# A nanobody against an antibiotic biosynthesis monooxygenase

The surface our binder covers is mostly helical: a loop leads into a helix that displays proline, valine and alanine, with charged side chains farther along. It belongs to a bacterial antibiotic biosynthesis monooxygenase, possibly a single domain of it. Every structure and outcome here is a computer prediction, untested by experiment.

Target sequence: MTIVVSVKYVLKPGKRDELLSFVMDNVKNTRKENGNLAYSHYPSLENEQEMFVFEMWETLKDLENHINMPHYVAFDDRRKPLLESYEAQVYEATLCRSTNKAPRAN

Starting nanobody: EVQLVESGGGLVQPGRSLTLSCAASGFTVSDNTMGWYRQAPGKQRELVAAIYGESTYYADSVKGRFTISRDNAKNSIYLQMNSLRPEDTALYYCARLVIIYFGLEPVWGQGTQVTVSS

Computed backbone of the complex, before any changes:
């Protein structure tokens, strides 16, 4: 079983560049945490205020430790005043299929 | 009832050191993310340092000069401030940090004043 987390948050108008100025430190530090298998923030192509986060964790306990980690709490503290909304879903998931195809170089 | 009481602030000359203390009651500091904020006159409050388990965070402005620590037996956290500068002058708050979407509010102390001046 793997833990998959899907997050969508919406920023206040004009706040994306500010958010992006400090998001990478959180991403880099989260990827160093025990049990992290994937973590990144993705700006929406369709809505400049919307951010998507994809996370994978080995266990639910690893996710619980993550939300207490000082670098994440510091990131969330800076993000809070920039937010209009935040929603997250947590799944227990089993891999059904994996396909590994490298992009073509042109 | 949850309480945080800061102490150790004062007036010091640039380049000197201070240690801030924060005694907690009503909860266990080792089970929580704890931190120090500061607020200078006319500025927004900023997170200076945080600790959870063996993991720490420091704001860039204080890295290498400040150290956060925890004493579980005394249910307390500390901020060792070395090489103090006039720009470190602020009211320093101890806090229990929480993530806003869990419906919990941060718990704050009353603050302790640090003034760095000649």
């Amino acid at each position: 079983m793997t833990i998959v987390v899907s997050v969508k948050y919406v920023l206040k108008p004009g706040k994306r560049d500010e958010l992006l100025s400090f998001v990478m430190d959180n991403v880099k530090n989260t990827r160093k945490e025990n049990g992290n298998l994937a973590y990144s923030h993705y700006p929406s192509l369709e809505n400049e205020q919307e951010m998507f986060v994809f996370e994978m964790w080995e266990t639910l306990k690893d996710l619980e430790n993550h939300i207490n980690m000082p670098h994440y709490v510091a990131f969330d503290d800076r993000r809070k005043p920039l937010l209009e909304s935040y929603e997250a879903q947590v799944y227990e998931a089993t891999l059904c299929r994996s396909t590994n195809k490298a992009p073509r170089a042109n | 009832e949850v309480q945080l009481v800061e102490s150790g602030g004062g007036l010091v000359q640039p380049g000197r050191s201070l240690t801030l203390s924060c005694a907690a009651s009503g909860f266990t500091v080792s089970d929580n993310t704890m931190g120090w904020y500061r607020q200078a006159p006319g500025k927004q409050r900023e997170l200076v340092a945080a600790i959870y388990g063996e993991s720490t965070y420091y704001a860039d402005s204080v890295k290498g000069r400040f150290t956060i620590s925890r004493d579980n037996a005394k249910n307390s956290i500390y901020l060792q401030m070395n090489s103090l500068r006039p720009e470190d002058t602020a009211l320093y708050y101890c806090a229990r940090l929480v993530i806003i979407y869990f419906g919990l509010e941060p718990v704050w102390g009353q603050g302790t004043q640090v003034t760095v001046s000649s």

Numbering runs sequentially along each chain, without an antibody scheme. Changes are always in the binder, and each variant is made from and compared with the baseline, the best design so far.

## CDR2, CDR1 and the start of the helix

Take A to H at position 50 with Y to W at position 57. In CDR2, A50 grazes the target's P70, while Y57 rests on its P70 and A74. True or false: this variant is predicted to outperform the baseline.

False, it falls far short, with no reliable placement on the target. Larger rings may crowd the helix, though we cannot tell which change is responsible.

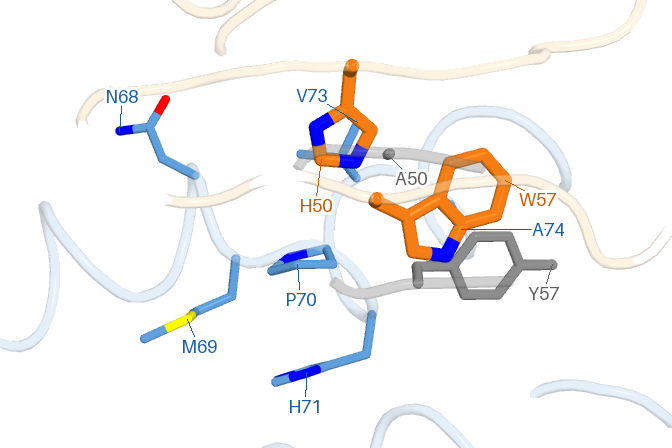
A to H at position 50 and Y to W at position 57 near target P70, V73 and A74, with old side chains gray, new ones orange and target residues blue. In every panel, a dashed line is a polar contact in that particular model; the discussion ignores those that don't recur across predictions.

In CDR1, T33 hydrogen-bonds to the backbone of target N68 and touches target V73; in CDR3, Y101 has no steady partner. Does T to S at position 33, with Y to V at position 101, weaken or strengthen binding?

Neither; predicted binding is about steady, and the baseline stays. Serine keeps the hydroxyl and its hydrogen bond, leaning on target N68 instead of V73. Binder V101 reaches target Y86, and binder I99 adds target D76, without evident profit.

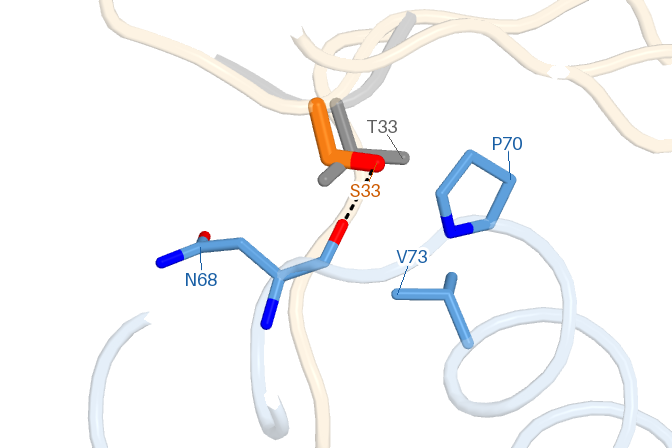
T to S at position 33, beside target N68, P70 and V73.

Binder Y52 lies across target N68, M69 and P70, whereas binder T56 only brushes that proline. What's the likely effect of Y to S at position 52 with T to R at position 56?

Likely a large loss in predicted binding. No dependable complex emerges, plausibly because serine cannot replace the ring's broad surface, although the arginine may contribute.

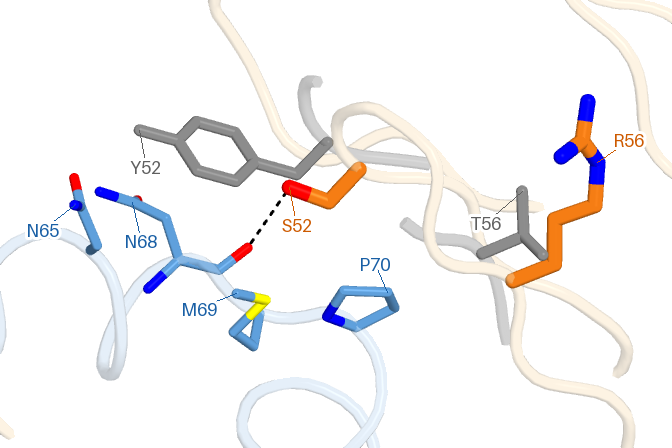
Y to S at position 52 and T to R at position 56, near target N68, M69 and P70.

Now consider both CDR2 tyrosines, which together cover target N68, M69, P70 and A74. In what direction, if any, would Y to Q at position 52 with Y to V at position 57 move binding?

Steeply downward, in the prediction, and the binder's placement is uncertain. Losing both rings probably strips away much of the enclosure around target P70.

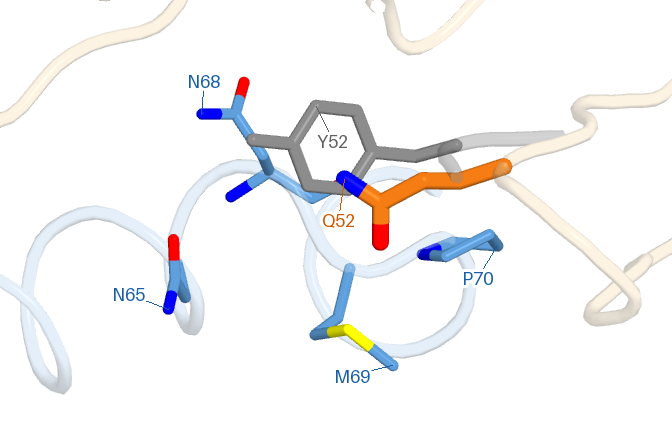
Y to Q at position 52, with target N65, N68, M69 and P70.

Binder S55 sits against target M69 and P70. Can S to G at position 55 be regarded as beneficial?

No, it is predicted to be detrimental. Glycine retains only a glancing contact with target P70. The cost may come from lost packing or a more flexible turn.

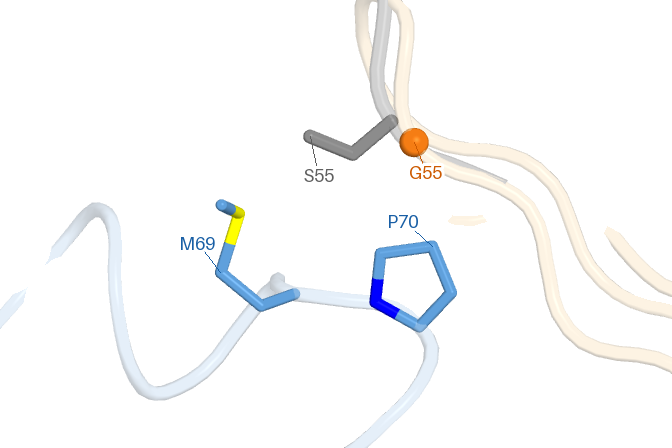
S to G at position 55, next to target M69 and P70.

Binder T56 hardly meets target P70. Would you expect T to F at position 56 to improve on the baseline?

No, the two are predicted to be roughly equal. Phenylalanine also just skims that proline, so its extra surface seems to go unused, and threonine stays.

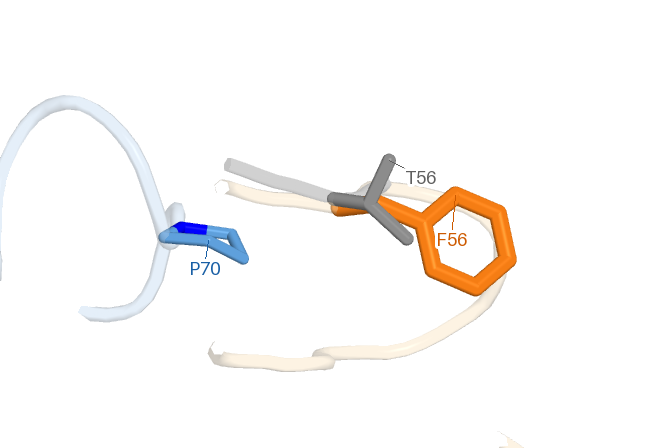
T to F at position 56, near target P70.

## CDR3 and the side of the helix

Binder I99 touches target I67 and Y72, and binder Y52 covers target N68 through P70. True or false: I to W at position 99 with Y to S at position 52 would beat the baseline.

False, it is predicted to do far worse, and no trustworthy arrangement appears. Tryptophan may be too bulky, but every variant lacking Y52 has fared this way, so that loss could suffice.

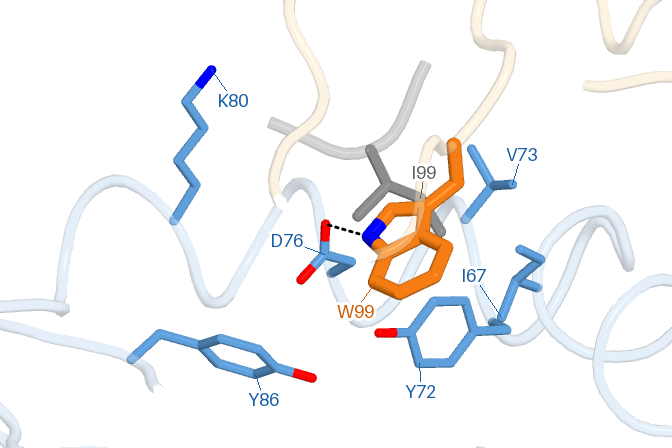
I to W at position 99, among target I67, Y72, V73 and D76.

Binder L97 rests on target V73, near where I99 meets the target's I67 and Y72. Does L to V at position 97 with I to V at position 99 weaken or strengthen binding?

It strengthens predicted binding, and this becomes the baseline. V97 keeps target V73, while V99 lies against target Y72, V73 and D76. Binder Y101 now reaches A88 and V90 on a target strand. Perhaps shorter side chains let the whole loop settle better.

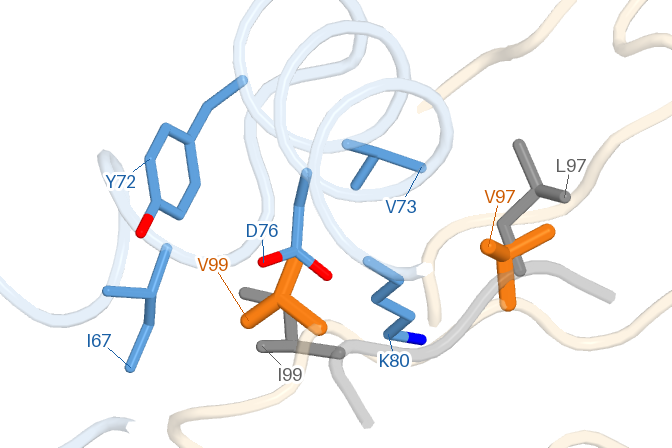
L to V at position 97 and I to V at position 99, with target I67, Y72, V73 and D76.

Given that V99 touches target Y72, V73 and D76, what's the likely effect of V to A at position 99?

Likely a gain in predicted binding, and we carry it forward. Alanine keeps only target Y72, and binder A50 loses its packing on target P70. The contacts alone do not explain the gain; one reading is that this tight spot accommodates a methyl group most comfortably.

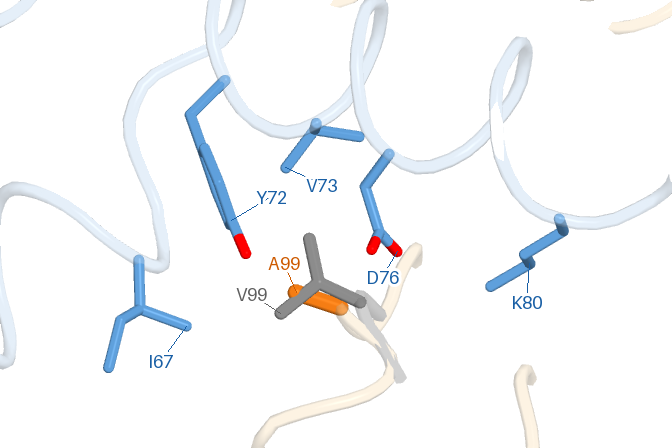
V to A at position 99, beside target Y72, V73 and D76.

Binder T33 now hydrogen-bonds to both backbone and side chain of target N68 and touches target V73. Binder I100 lies against target D76 and Y86, its backbone bonding to the aspartate. Which way, if any, would T to Q at position 33 with I to V at position 100 move binding?

Sharply downward, by the computation, with no convincing bound structure. Glutamine may be too long for threonine's hydrogen bonds, or valine too short for isoleucine's packing.

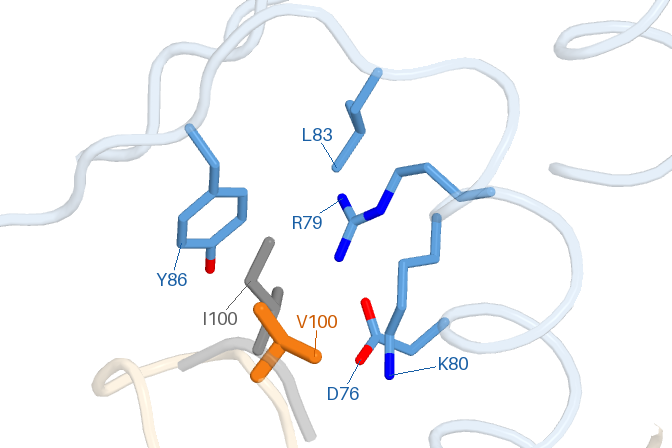
I to V at position 100, among target D76, K80 and Y86.

Binder V97 touches target V73, and binder A99 touches target Y72. Can V to I at position 97 with A to L at position 99 be called beneficial?

No, the modelled effect is detrimental. I97 keeps target V73 and L99 spreads over target Y72, V73 and D76, but the backbone hydrogen bonds from binder V98 to target K80 and from binder I100 to target D76 vanish, as does I100's packing there. Added bulk probably props the loop away from the helix.

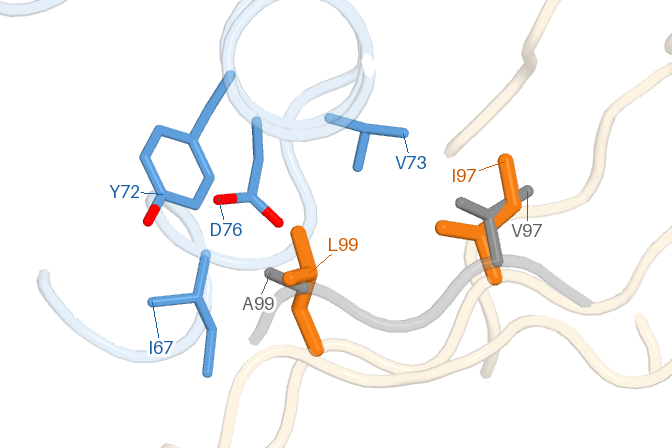
V to I at position 97 and A to L at position 99, with target Y72, V73 and D76.

## The helix face and its rim

Binder A50 scarcely reaches target P70, and P106 in CDR3 has no steady contact. Would you say A to L at position 50 with P to N at position 106 is an improvement?

Yes, a predicted improvement, and both changes enter the baseline. L50 covers target P70, V73 and A74, while N106 merely grazes target K80. Binder A99 gains target D76, and binder T33 loses its bond to the side chain of target N68. Leucine filling a nonpolar gap is the natural explanation, though this variant does not isolate it.

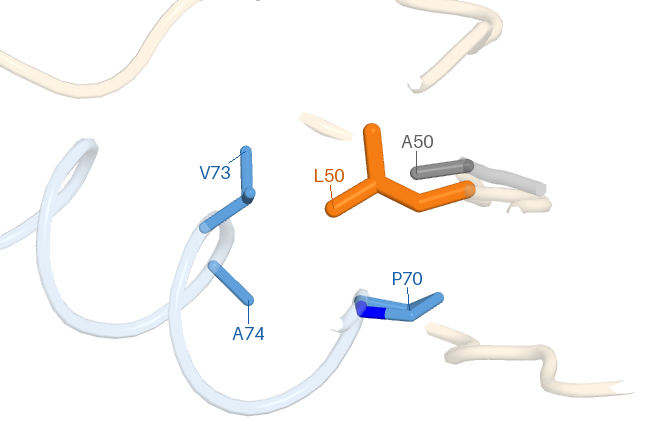
A to L at position 50, facing target P70, V73 and A74.

Binder S55 now rests only on target P70. True or false: S to W at position 55 would outperform the baseline.

False, it is predicted to underperform. Tryptophan reaches target K32, E33, M69, P70 and H71, yet the binder's framework Y37 loses its hydrogen bond to target D77, and binder A99 leaves target D76. Bulk at the rim may disturb the seating elsewhere.

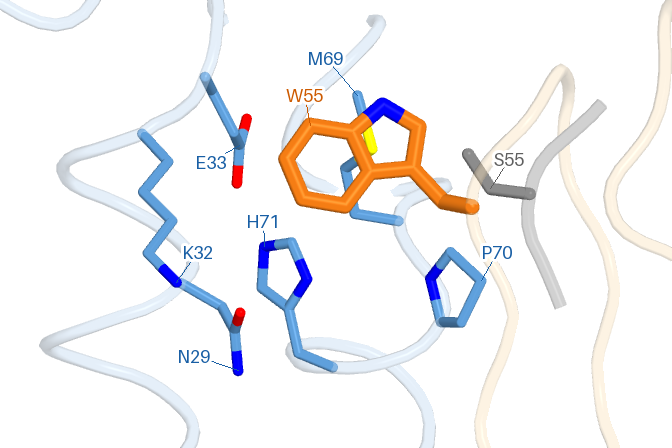
S to W at position 55, near target K32, E33, M69, P70 and H71.

Binder L50 spans target P70, V73 and A74, while G103 in CDR3 has no lasting contact. Does L to A at position 50 with G to T at position 103 weaken or strengthen binding?

It greatly weakens predicted binding. A50 holds only target P70, T103 finds no steady partner, and the binder shifts. Its A99 gains target I67 and its F102 gains target V5 and L63, but its T33 leaves target V73 and its Y37 leaves target D77. The reopened gap, a loop that needs glycine's flexibility, or both could be responsible.

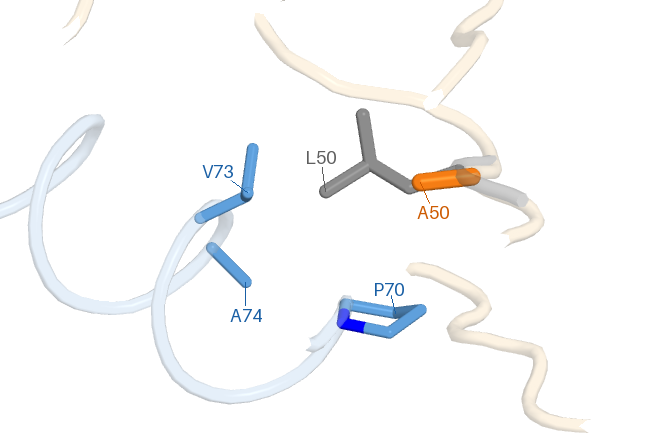
L to A at position 50, opposite target P70, V73 and A74.

## The CDR3 tip and the neighboring strand

Binder Y101 now lies on target I67, A88 and V90, and binder S55 on target P70. What's the likely effect of Y to N at position 101 with S to G at position 55?

Likely a large loss in computed binding. N101 only brushes target Y86, G55 barely reaches target P70, and binder A99 loses target D76. The glycine is already unfavorable alone on an earlier baseline, and a small polar amide probably suits this nonpolar patch poorly.

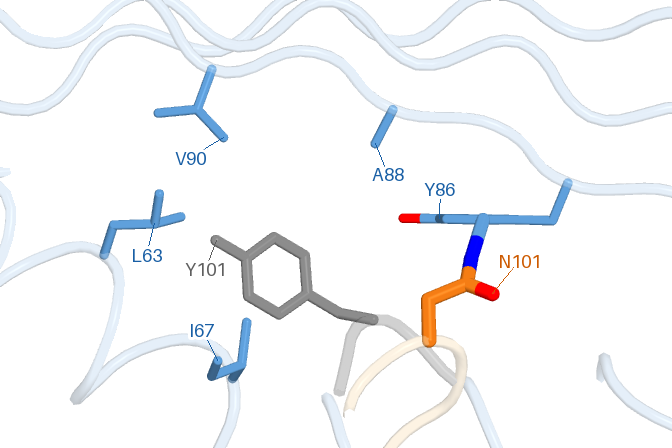
Y to N at position 101, with target I67, Y86, A88 and V90.

Binder Y101 covers that same patch, while binder T33 bonds to the backbone of target N68 and touches target V73. In what direction, if any, would Y to I at position 101 with T to Y at position 33 move binding?

Far downward, according to the prediction, which yields no settled placement. Tyrosine may overfill threonine's space, and isoleucine may cover less of the strand; we cannot separate the two.

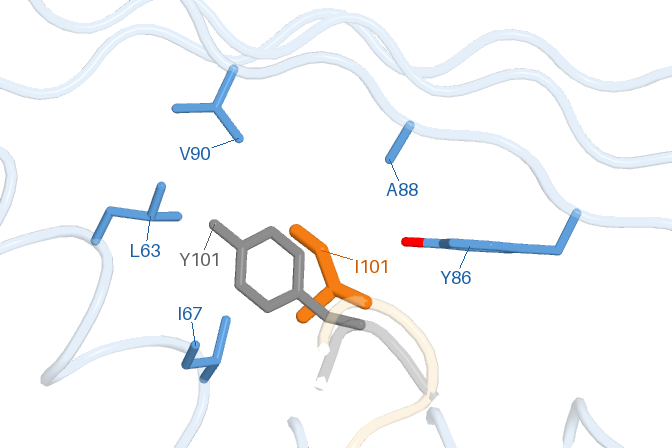
Y to I at position 101, among target L63, I67, A88 and V90.

## The whole interface

The best design carries L to V at position 97, I to A at position 99 by way of valine, A to L at position 50 and P to N at position 106. It is predicted to bind far better than the start, with a confidently modelled interface.

Final sequence: EVQLVESGGGLVQPGRSLTLSCAASGFTVSDNTMGWYRQAPGKQRELVALIYGESTYYADSVKGRFTISRDNAKNSIYLQMNSLRPEDTALYYCARVVAIYFGLENVWGQGTQVTVSS

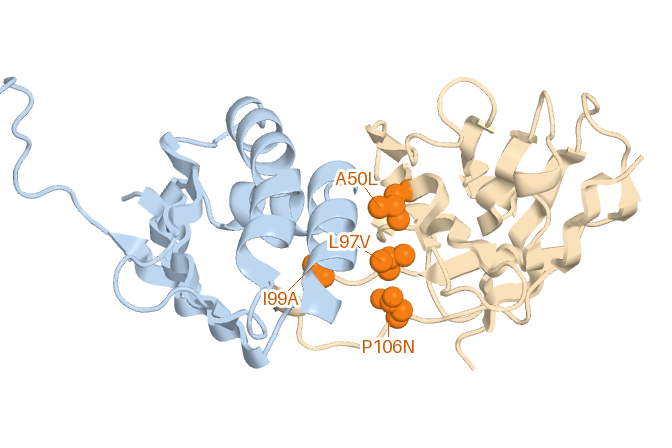
The final complex, with the target pale blue, the binder pale orange and side chains that differ from the start as orange spheres.

So what does this target want? The predictions favor a nonpolar cover over its P70, V73 and A74, with leucine at binder position 50 and tyrosines at 52 and 57 around the proline. In CDR3 they favor compact side chains against the helix, valine at 97 and alanine at 99, then larger ones, I100 and Y101, reaching the strand. They also favor keeping the hydrogen bonds from binder T33 and Y37 to target N68 and D77, and from the CDR3 backbone to target D76 and K80.

Most of these preferences rest on paired changes; alanine at 99 and serine at 55 have the most direct support. The predictions counsel against glycine or tryptophan at 55, bulk at 33 or 99, and removing the tyrosines that lie on the target. Here they favor a side chain that lets the rest of the binder sit well over one that simply touches more.